Designing a Minibinder Against a DUF465 Domain Protein

The surface to be covered belongs to a DUF465 domain-containing protein from Pseudomonadota. The binder is a 93-residue minibinder, and it lies against a mostly helical face of this target.

Target sequence: MFPEYRDQISLLKTQDAHFARLFDRHNQLDQEIHNMEAGILHGTTMEIERLKKEKLQLKDQLYAILRNTQA

Starting binder sequence: SSEEEEAERRLKALALLRLFQYAEEQADVDDDLSEFREELEEIAEEFGGKFLDNLEFFADFLGDEAEETEDEKKRALYLEMREIVEEIIARLQ

Predicted structure:
Amino acid sequence: MFPEYRDQISLLKTQDAHFARLFDRHNQLDQEIHNMEAGILHGTTMEIERLKKEKLQLKDQLYAILRNTQA
Amino acid sequence: SSEEEEAERRLKALALLRLFQYAEEQADVDDDLSEFREELEEIAEEFGGKFLDNLEFFADFLGDEAEETEDEKKRALYLEMREIVEEIIARLQ
Repeated sequence: MFPEYRDQISLLKTQDAHFARLFDRHNQLDQEIHNMEAGILHGTTMEIERLKKEKLQLKDQLYAILRNTQA
Repeated sequence: SSEEEEAERRLKALALLRLFQYAEEQADVDDDLSEFREELEEIAEEFGGKFLDNLEFFADFLGDEAEETEDEKKRALYLEMREIVEEIIARLQ
């Protein structure tokens, strides 16, 4: 645990919940893409490209959140 | 329970946030990464393989920052940080 972050946690509470949901979706997409490319899950080239675009958009949003929380 | 899972997810997100802050601060100050490695070791001990997705995301961020910066010292530092993160990833797999 990181008790030294307690004040920071309090200041970021709403953004932390939003970040966590976006991060979970990013990881879900990453896993789906890898499964489709490995042949474990069915997916067309167009479906994989769409998921990669969504993943990239989430990555940009996650980076923006992380950069904006810096003091 | 569902509340415990959400709490763990938030703690992992905050640990990832701390790593991002460390990368931004360290790139401006010095190149001694012993404290960074200690932080990663503590995170790995706390979460184990449950933090792999976070570490992979952070390694990707360090690579993106290294590619974007025009400062050769910052680029080298980000790549060294990424190498350390990848060592931890390999150990946890």

What does that face offer? At its centre are greasy and aromatic side chains: target F19, F23, L62, Y63 and L66. Around them sit charged groups, with target D16 and D24 negative and target K59 and R67 positive. Target T69 and Q70 lie in a loop at one edge, and target M1, F2, Y5 and I9 form another greasy patch.

The starting binder meets this face mainly with its helices 1 and 3. From helix 1, binder L16, L17 and F20 reach the greasy centre. From helix 3, binder F57 packs among target F23, H26, L62 and Y63, while binder D60 and D64 pair with target K59 and binder E65 pairs with target R67. The structures and the outcomes here are all computed, not measured, so an experiment could disagree with any of them.

Problem: Binder Q21 sits on helix 1, near the target's loop edge. What does the replacement Q21H do?

Solution: Predicted binding is essentially unchanged, and the parent stays as it was. Q21 makes only slight contact with target T69 and Q70. H21 packs on target Q8 and T69 and hydrogen-bonds to Q8, but binder R18 loses its packing on target Y5. Perhaps the gain and the loss offset each other.

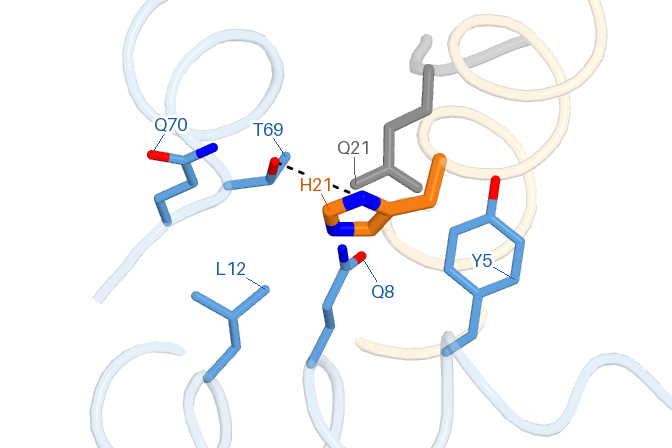
Q21H on the binder, with the old side chain in gray, the new one in orange and target residues Y5, Q8, L12, T69 and Q70 in blue. The close-ups each come from a single predicted structure, whose polar contacts are dashed; a bond that most other predictions lack is treated as absent in the text.

Problem: Now take one residue from each main helix, F20 on helix 1 and D60 on helix 3. How does F20I/D60W fare?

Solution: The predicted effect is negative, and the parent is kept. In the parent, binder F20 packs on target Y63 and L66, and binder D60 forms a salt bridge with target K59. The model gives no reliable placement for the variant, so its new contacts cannot be read. A likely reason is that tryptophan has no negative charge to offer K59, though the pair does not show which replacement matters more.

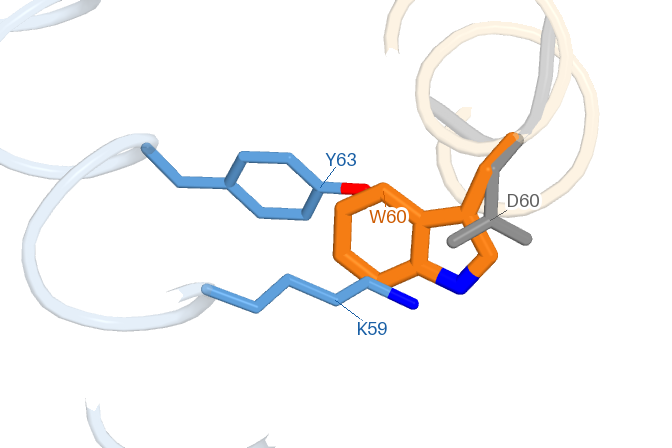
D60W laid onto the parent's pose, with target residues K59 and Y63.

Problem: Binder F57 and D64 both lie on helix 3. Can F57Y/D64T take their place?

Solution: Predicted binding is weaker, so the parent stands. F57 packs against target F23, H26, L62 and Y63; D64 pairs with target K59 and hydrogen-bonds to target Y63. The variant's pose is too uncertain to show what replaces these contacts. Threonine is uncharged, so the loss of the pairing with K59 probably contributes. The share owed to F57Y stays open.

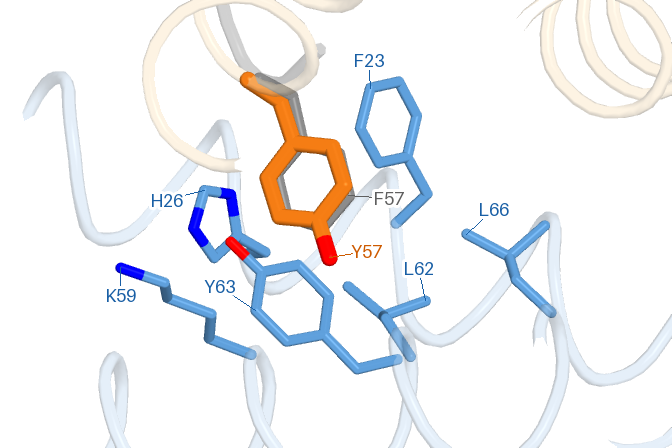
F57Y laid onto the parent's pose, with target residues F23, H26, K59, L62, Y63 and L66.

Problem: What if helix 1 gets a smaller side chain while helix 3 gets a larger one, as in L17A/N54Y?

Solution: The predicted effect is strongly positive, and this variant becomes the new parent. Binder L17 packs on target L66, and A17 only grazes it. Binder Y54 stays on target F23, where N54 was. Elsewhere, binder R10 gains a salt bridge with target D16, and binder L16 moves its packing from target F19 to L66. The aromatic ring of Y54 plausibly suits F23, but the two replacements came together and neither can claim the gain.

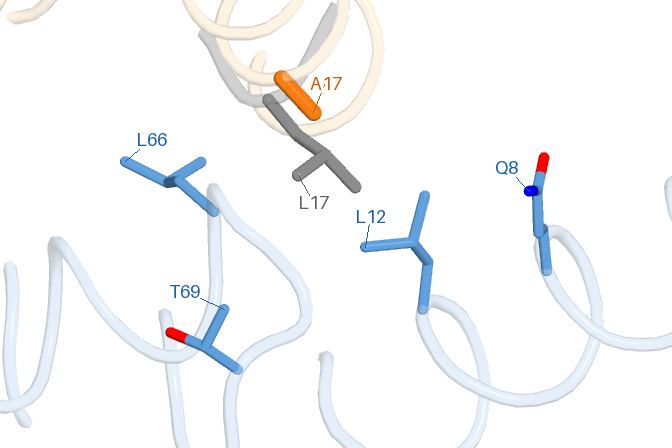
L17A on the binder, with target residues Q8, L12, L66 and T69.

Problem: Two phenylalanines, F20 and F57, face the greasy centre. Would smaller greasy side chains do, as in F20L/F57V?

Solution: Predicted binding is much weaker, and the parent is retained. Binder F20 packs on target Y63 and L66, and binder F57 touches target F23, H26, K59, L62 and Y63. No dependable pose emerges for the variant. Both new side chains are smaller and lack a ring, which probably leaves this aromatic-rich surface less well filled.

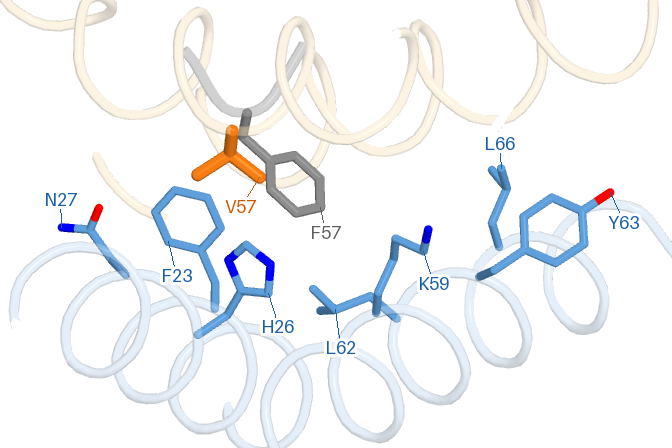
F57V on the binder, with target residues F23, H26, N27, K59, L62, Y63 and L66.

Problem: Binder D53 is on helix 3, just before Y54. What happens when its side chain is removed by D53G?

Solution: The predicted effect is negative, and the parent does not change. D53 makes light contact with target F23 and N27, while G53 keeps only a light touch on F23. The backbone of binder F61 gains a hydrogen bond to target Y63, which evidently does not compensate. So small a change in contacts explains the result only in part.

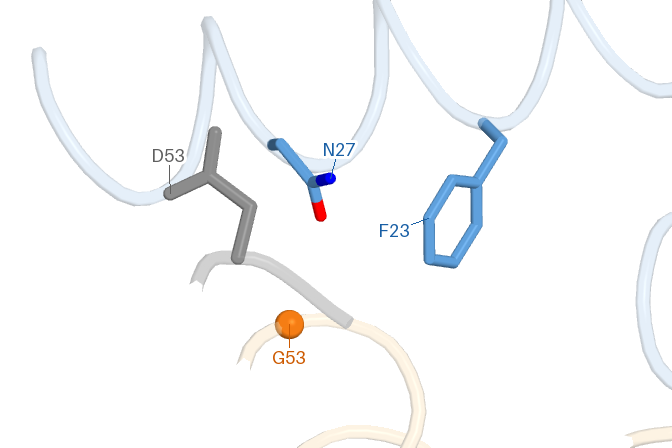
D53G on the binder, with target residues F23 and N27.

Problem: Can the aromatic pair on helix 3 be exchanged for two positive charges, Y54R/F57R?

Solution: Predicted binding falls sharply, and the parent remains. Binder Y54 packs on target F23, and binder F57 packs on F23, H26, K59, L62 and Y63. The model cannot place the variant with confidence. Arginine brings charge to a largely greasy region that also holds the positive K59, a probable mismatch.

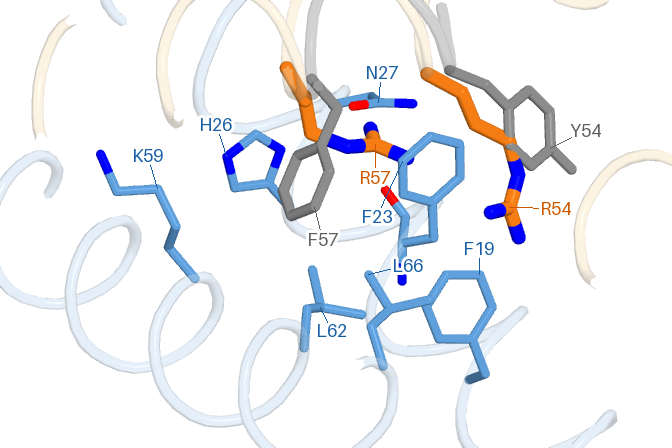
Y54R/F57R laid onto the parent's pose, with target residues F19, F23, H26, N27, K59, L62 and L66.

Problem: Gentler changes on helix 1 come next. Does L16I/F20Y preserve the interface?

Solution: The predicted effect is strongly negative; the parent carries on. Binder L16 packs on target L66, whereas I16 hardly reaches it. Y20 still packs on L66 but gives up the parent's contact with target Y63. The whole pose shifts, costing the salt bridges from binder R10 to target D16 and from binder E24 to target R67. A new one, from binder R9 to target D24, does not make up for them. Tyrosine's added polarity may suit this greasy spot poorly.

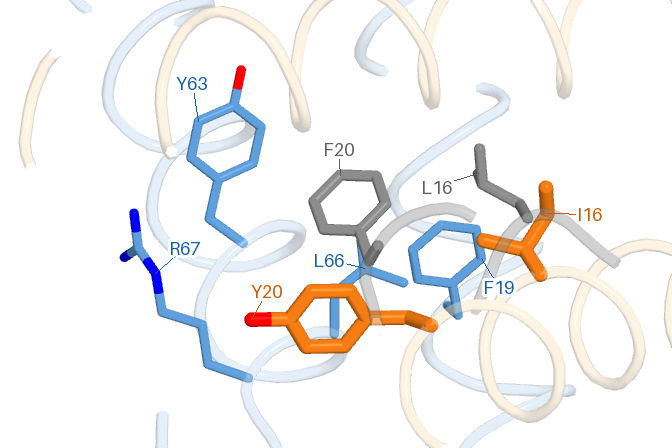
L16I/F20Y on the binder, with target residues F19, Y63, L66 and R67.

Problem: Consider two acids on helix 3, D53 and D64. What follows from D53I/D64A?

Solution: Predicted binding is much weaker, and the parent holds. D53 lightly touches target F23 and N27; D64 pairs with target K59 and hydrogen-bonds to Y63. The variant has no trustworthy pose. Alanine can neither pair with K59 nor hydrogen-bond through its side chain, a likely part of the loss.

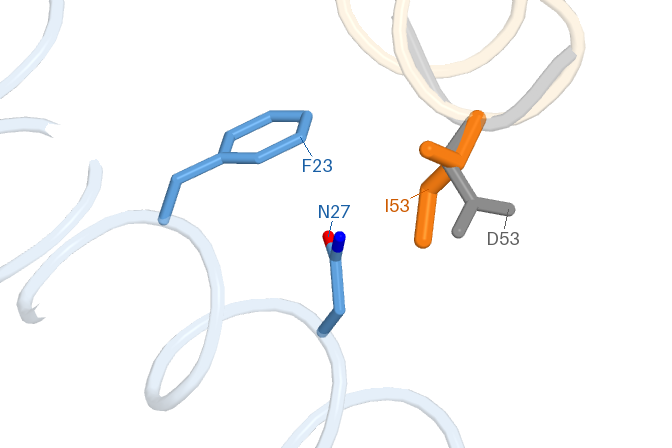
D53I laid onto the parent's pose, with target residues F23 and N27.

Problem: And if L16 becomes polar while D53 turns positive, as in L16H/D53R?

Solution: The predicted effect is again strongly negative, with no change of parent. Binder L16 packs on target L66, and D53 has its light contacts with target F23 and N27. Where the new side chains go is unclear from the model. Polar histidine is probably a poorer partner for L66 than leucine, but D53R may matter just as much.

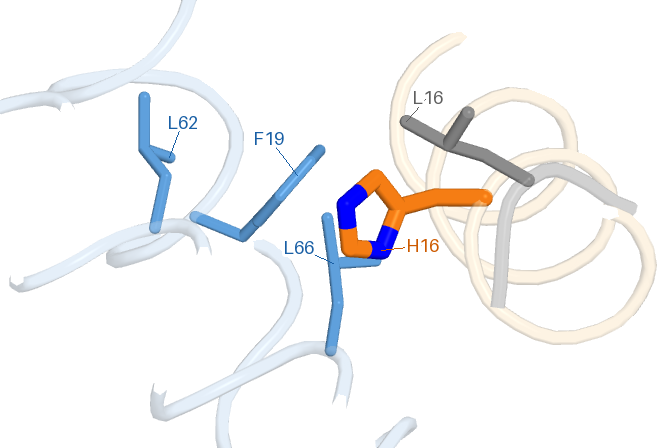
L16H laid onto the parent's pose, with target residues F19, L62 and L66.

Problem: Binder V29, at the far end of helix 1, has no steady target contact; F61 is on helix 3. What does V29A/F61M do?

Solution: Predicted binding is much weaker, and the parent is left alone. Binder F61 packs on target Y63 and R67, while M61 packs on Y63 and L66. Binder F20 loses target Y63, and the salt bridge from binder E24 to target R67 disappears. Methionine cannot offer an aromatic ring to Y63, which may count against it, but V29A is not ruled out as a cause.

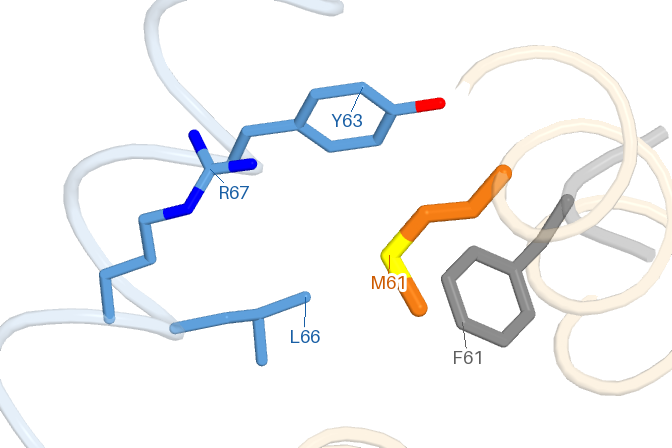
F61M on the binder, with target residues Y63, L66 and R67.

Problem: Binder R18, on helix 1, no longer has a steady contact with the target. Is R18S an improvement?

Solution: Yes, the predicted effect is positive, and R18S joins the parent. S18 packs on target F2, and binder D53 now packs more firmly on target N27. A small, uncharged side chain may fit better beside greasy F2 than a long charged one.

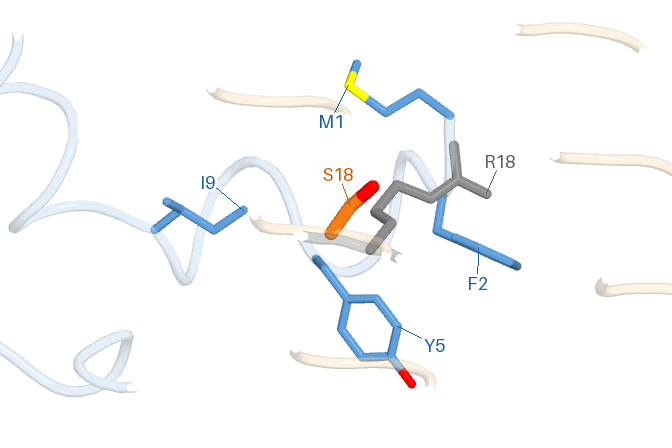
R18S on the binder, with target residues M1, F2, Y5 and I9.

Problem: Q21H returns, this time beside a new charge on helix 1. How does L14R/Q21H do?

Solution: Predicted binding is weaker, and the parent is unchanged. Binder L14 packs on target I9 and L12; R14 gives that up for a salt bridge with target D16. Q21 packs on target Y5, but H21 finds no steady partner. The pose shifts, and binder R9 swaps target D16 for D24. The new charge pairing probably does not repay the lost greasy packing.

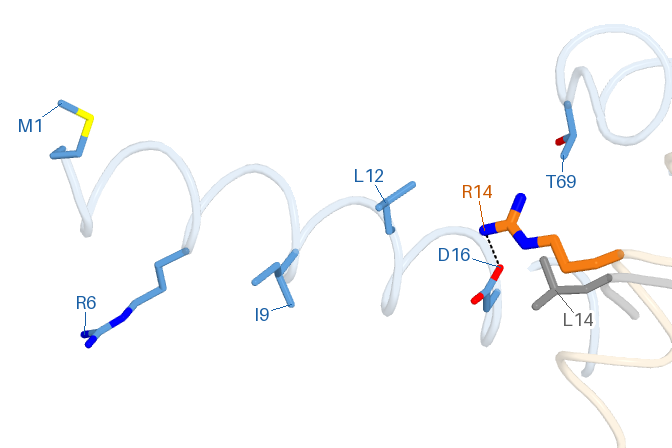
L14R on the binder, with target residues M1, R6, I9, L12, D16 and T69.

Problem: D53N keeps nearly the same size but removes the charge. What does E25M/D53N give?

Solution: The predicted effect is strongly negative, so the parent stays. N53 packs on target F23 and N27 just as D53 does. Binder E25 packs on target Y5, and M25 loses that contact. Binder R9 also lets go of target D16 and A20. These contacts do not settle which replacement does the harm.

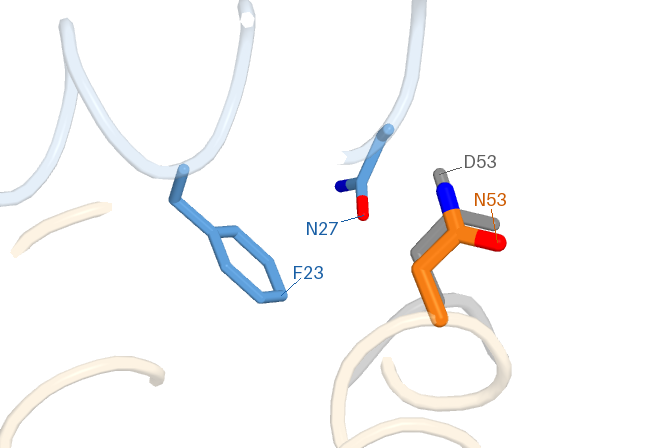
D53N on the binder, with target residues F23 and N27.

Problem: Two more helix 1 positions, R9 and A13, change together in R9Q/A13I. Which way does the prediction move?

Solution: It hardly moves; predicted binding is about level, and the parent is kept. Binder R9 has a salt bridge with target D16 and packs on target A20, while uncharged Q9 only brushes A20. I13 packs on target D16 and F19, where A13 reached F19 alone. The larger greasy side chain may balance the lost charge pairing.

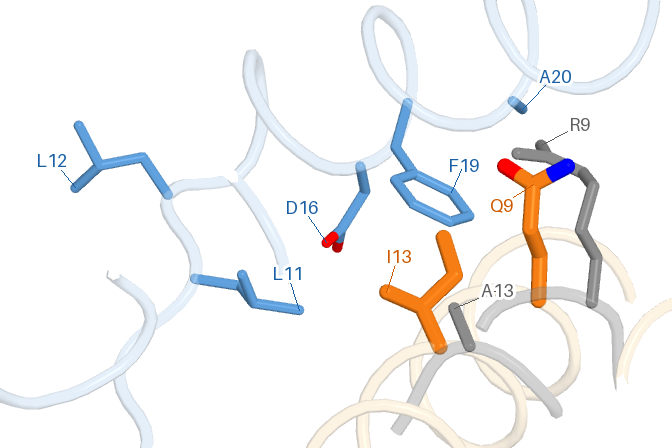
R9Q/A13I on the binder, with target residues L11, L12, D16, F19 and A20.

Problem: What if R9 becomes greasy and D53 becomes small, R9L/D53S?

Solution: Predicted binding drops by a wide margin, and the parent survives. L9 has no steady target contact, and S53 keeps target F23 but loses N27. As the pose shifts, binder L16 loses target L66, and binder F20 loses both Y63 and L66. Loss of that greasy packing likely explains much of the result, whichever replacement sets it off.

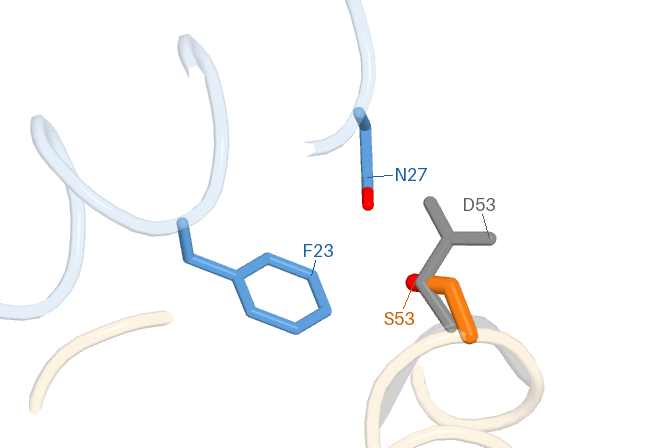
D53S on the binder, with target residues F23 and N27.

Problem: A13I and Q21H have each appeared in other company. What happens when they are paired as A13I/Q21H?

Solution: The predicted effect is positive, and the pair enters the parent. I13 packs on target D16 and F19. H21 leaves target Y5, packs on target R67 and hydrogen-bonds to the backbone of T69. The shifted pose loses the salt bridge from binder R9 to target D16, as well as the packing of binder D53 on N27 and of binder F61 on R67. Added greasy contact from I13 and polar contact from H21 may outweigh these losses, but the gain belongs to the pair.

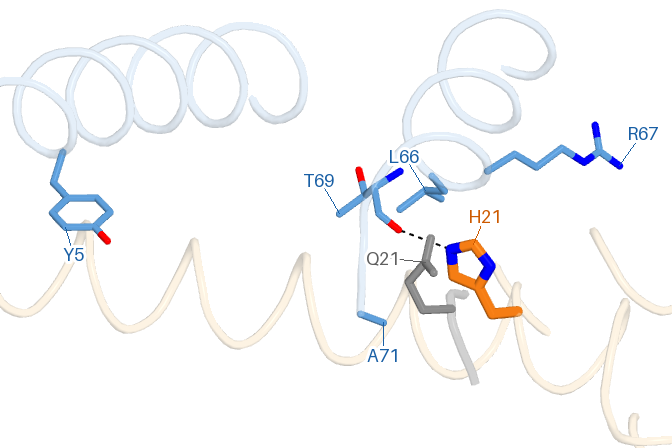
Q21H on the binder, with target residues Y5, L66, R67, T69 and A71.

This is the best design overall, with predicted binding far stronger than the start. It carries A13I, L17A, R18S, Q21H and N54Y.

Final binder sequence: SSEEEEAERRLKILALASLFHYAEEQADVDDDLSEFREELEEIAEEFGGKFLDYLEFFADFLGDEAEETEDEKKRALYLEMREIVEEIIARLQ

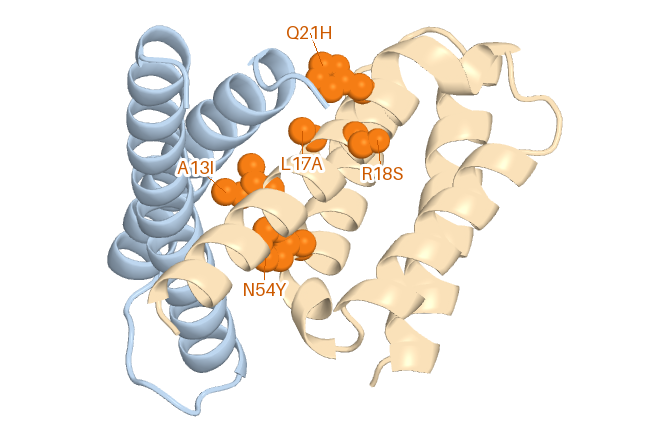
The whole final complex, with the target in pale blue, the binder in pale orange and the side chains that differ from the start as orange spheres.

What, then, does this target want from a binder? The predictions favor large aromatic side chains at binder F20 and F57, against the greasy centre around target F23, L62, Y63 and L66. Every change tried at either position was predicted to weaken binding, though always with a partner replacement. Leucine at L16 and phenylalanine at F61 are favored with the same caution, as is Y54 on target F23. Arginine at 54 and 57 together is best avoided.

Around that centre, charge should match charge. The predictions favor acids at binder D60 and D64 for target K59, and the final model also pairs binder E24 and E65 with target R67 and binder R10 with target D16. The pairing of binder R9 with D16 looks less essential, since the final design does without it.

D53 deserves respect: glycine alone weakens predicted binding, and every other change there came with a loss, for reasons the contacts only partly show. On helix 1, a small S18 is favored near target F2, and I13 with H21 works as a pair. H21 alone made no clear difference in the starting design, so its value seems to depend on its surroundings.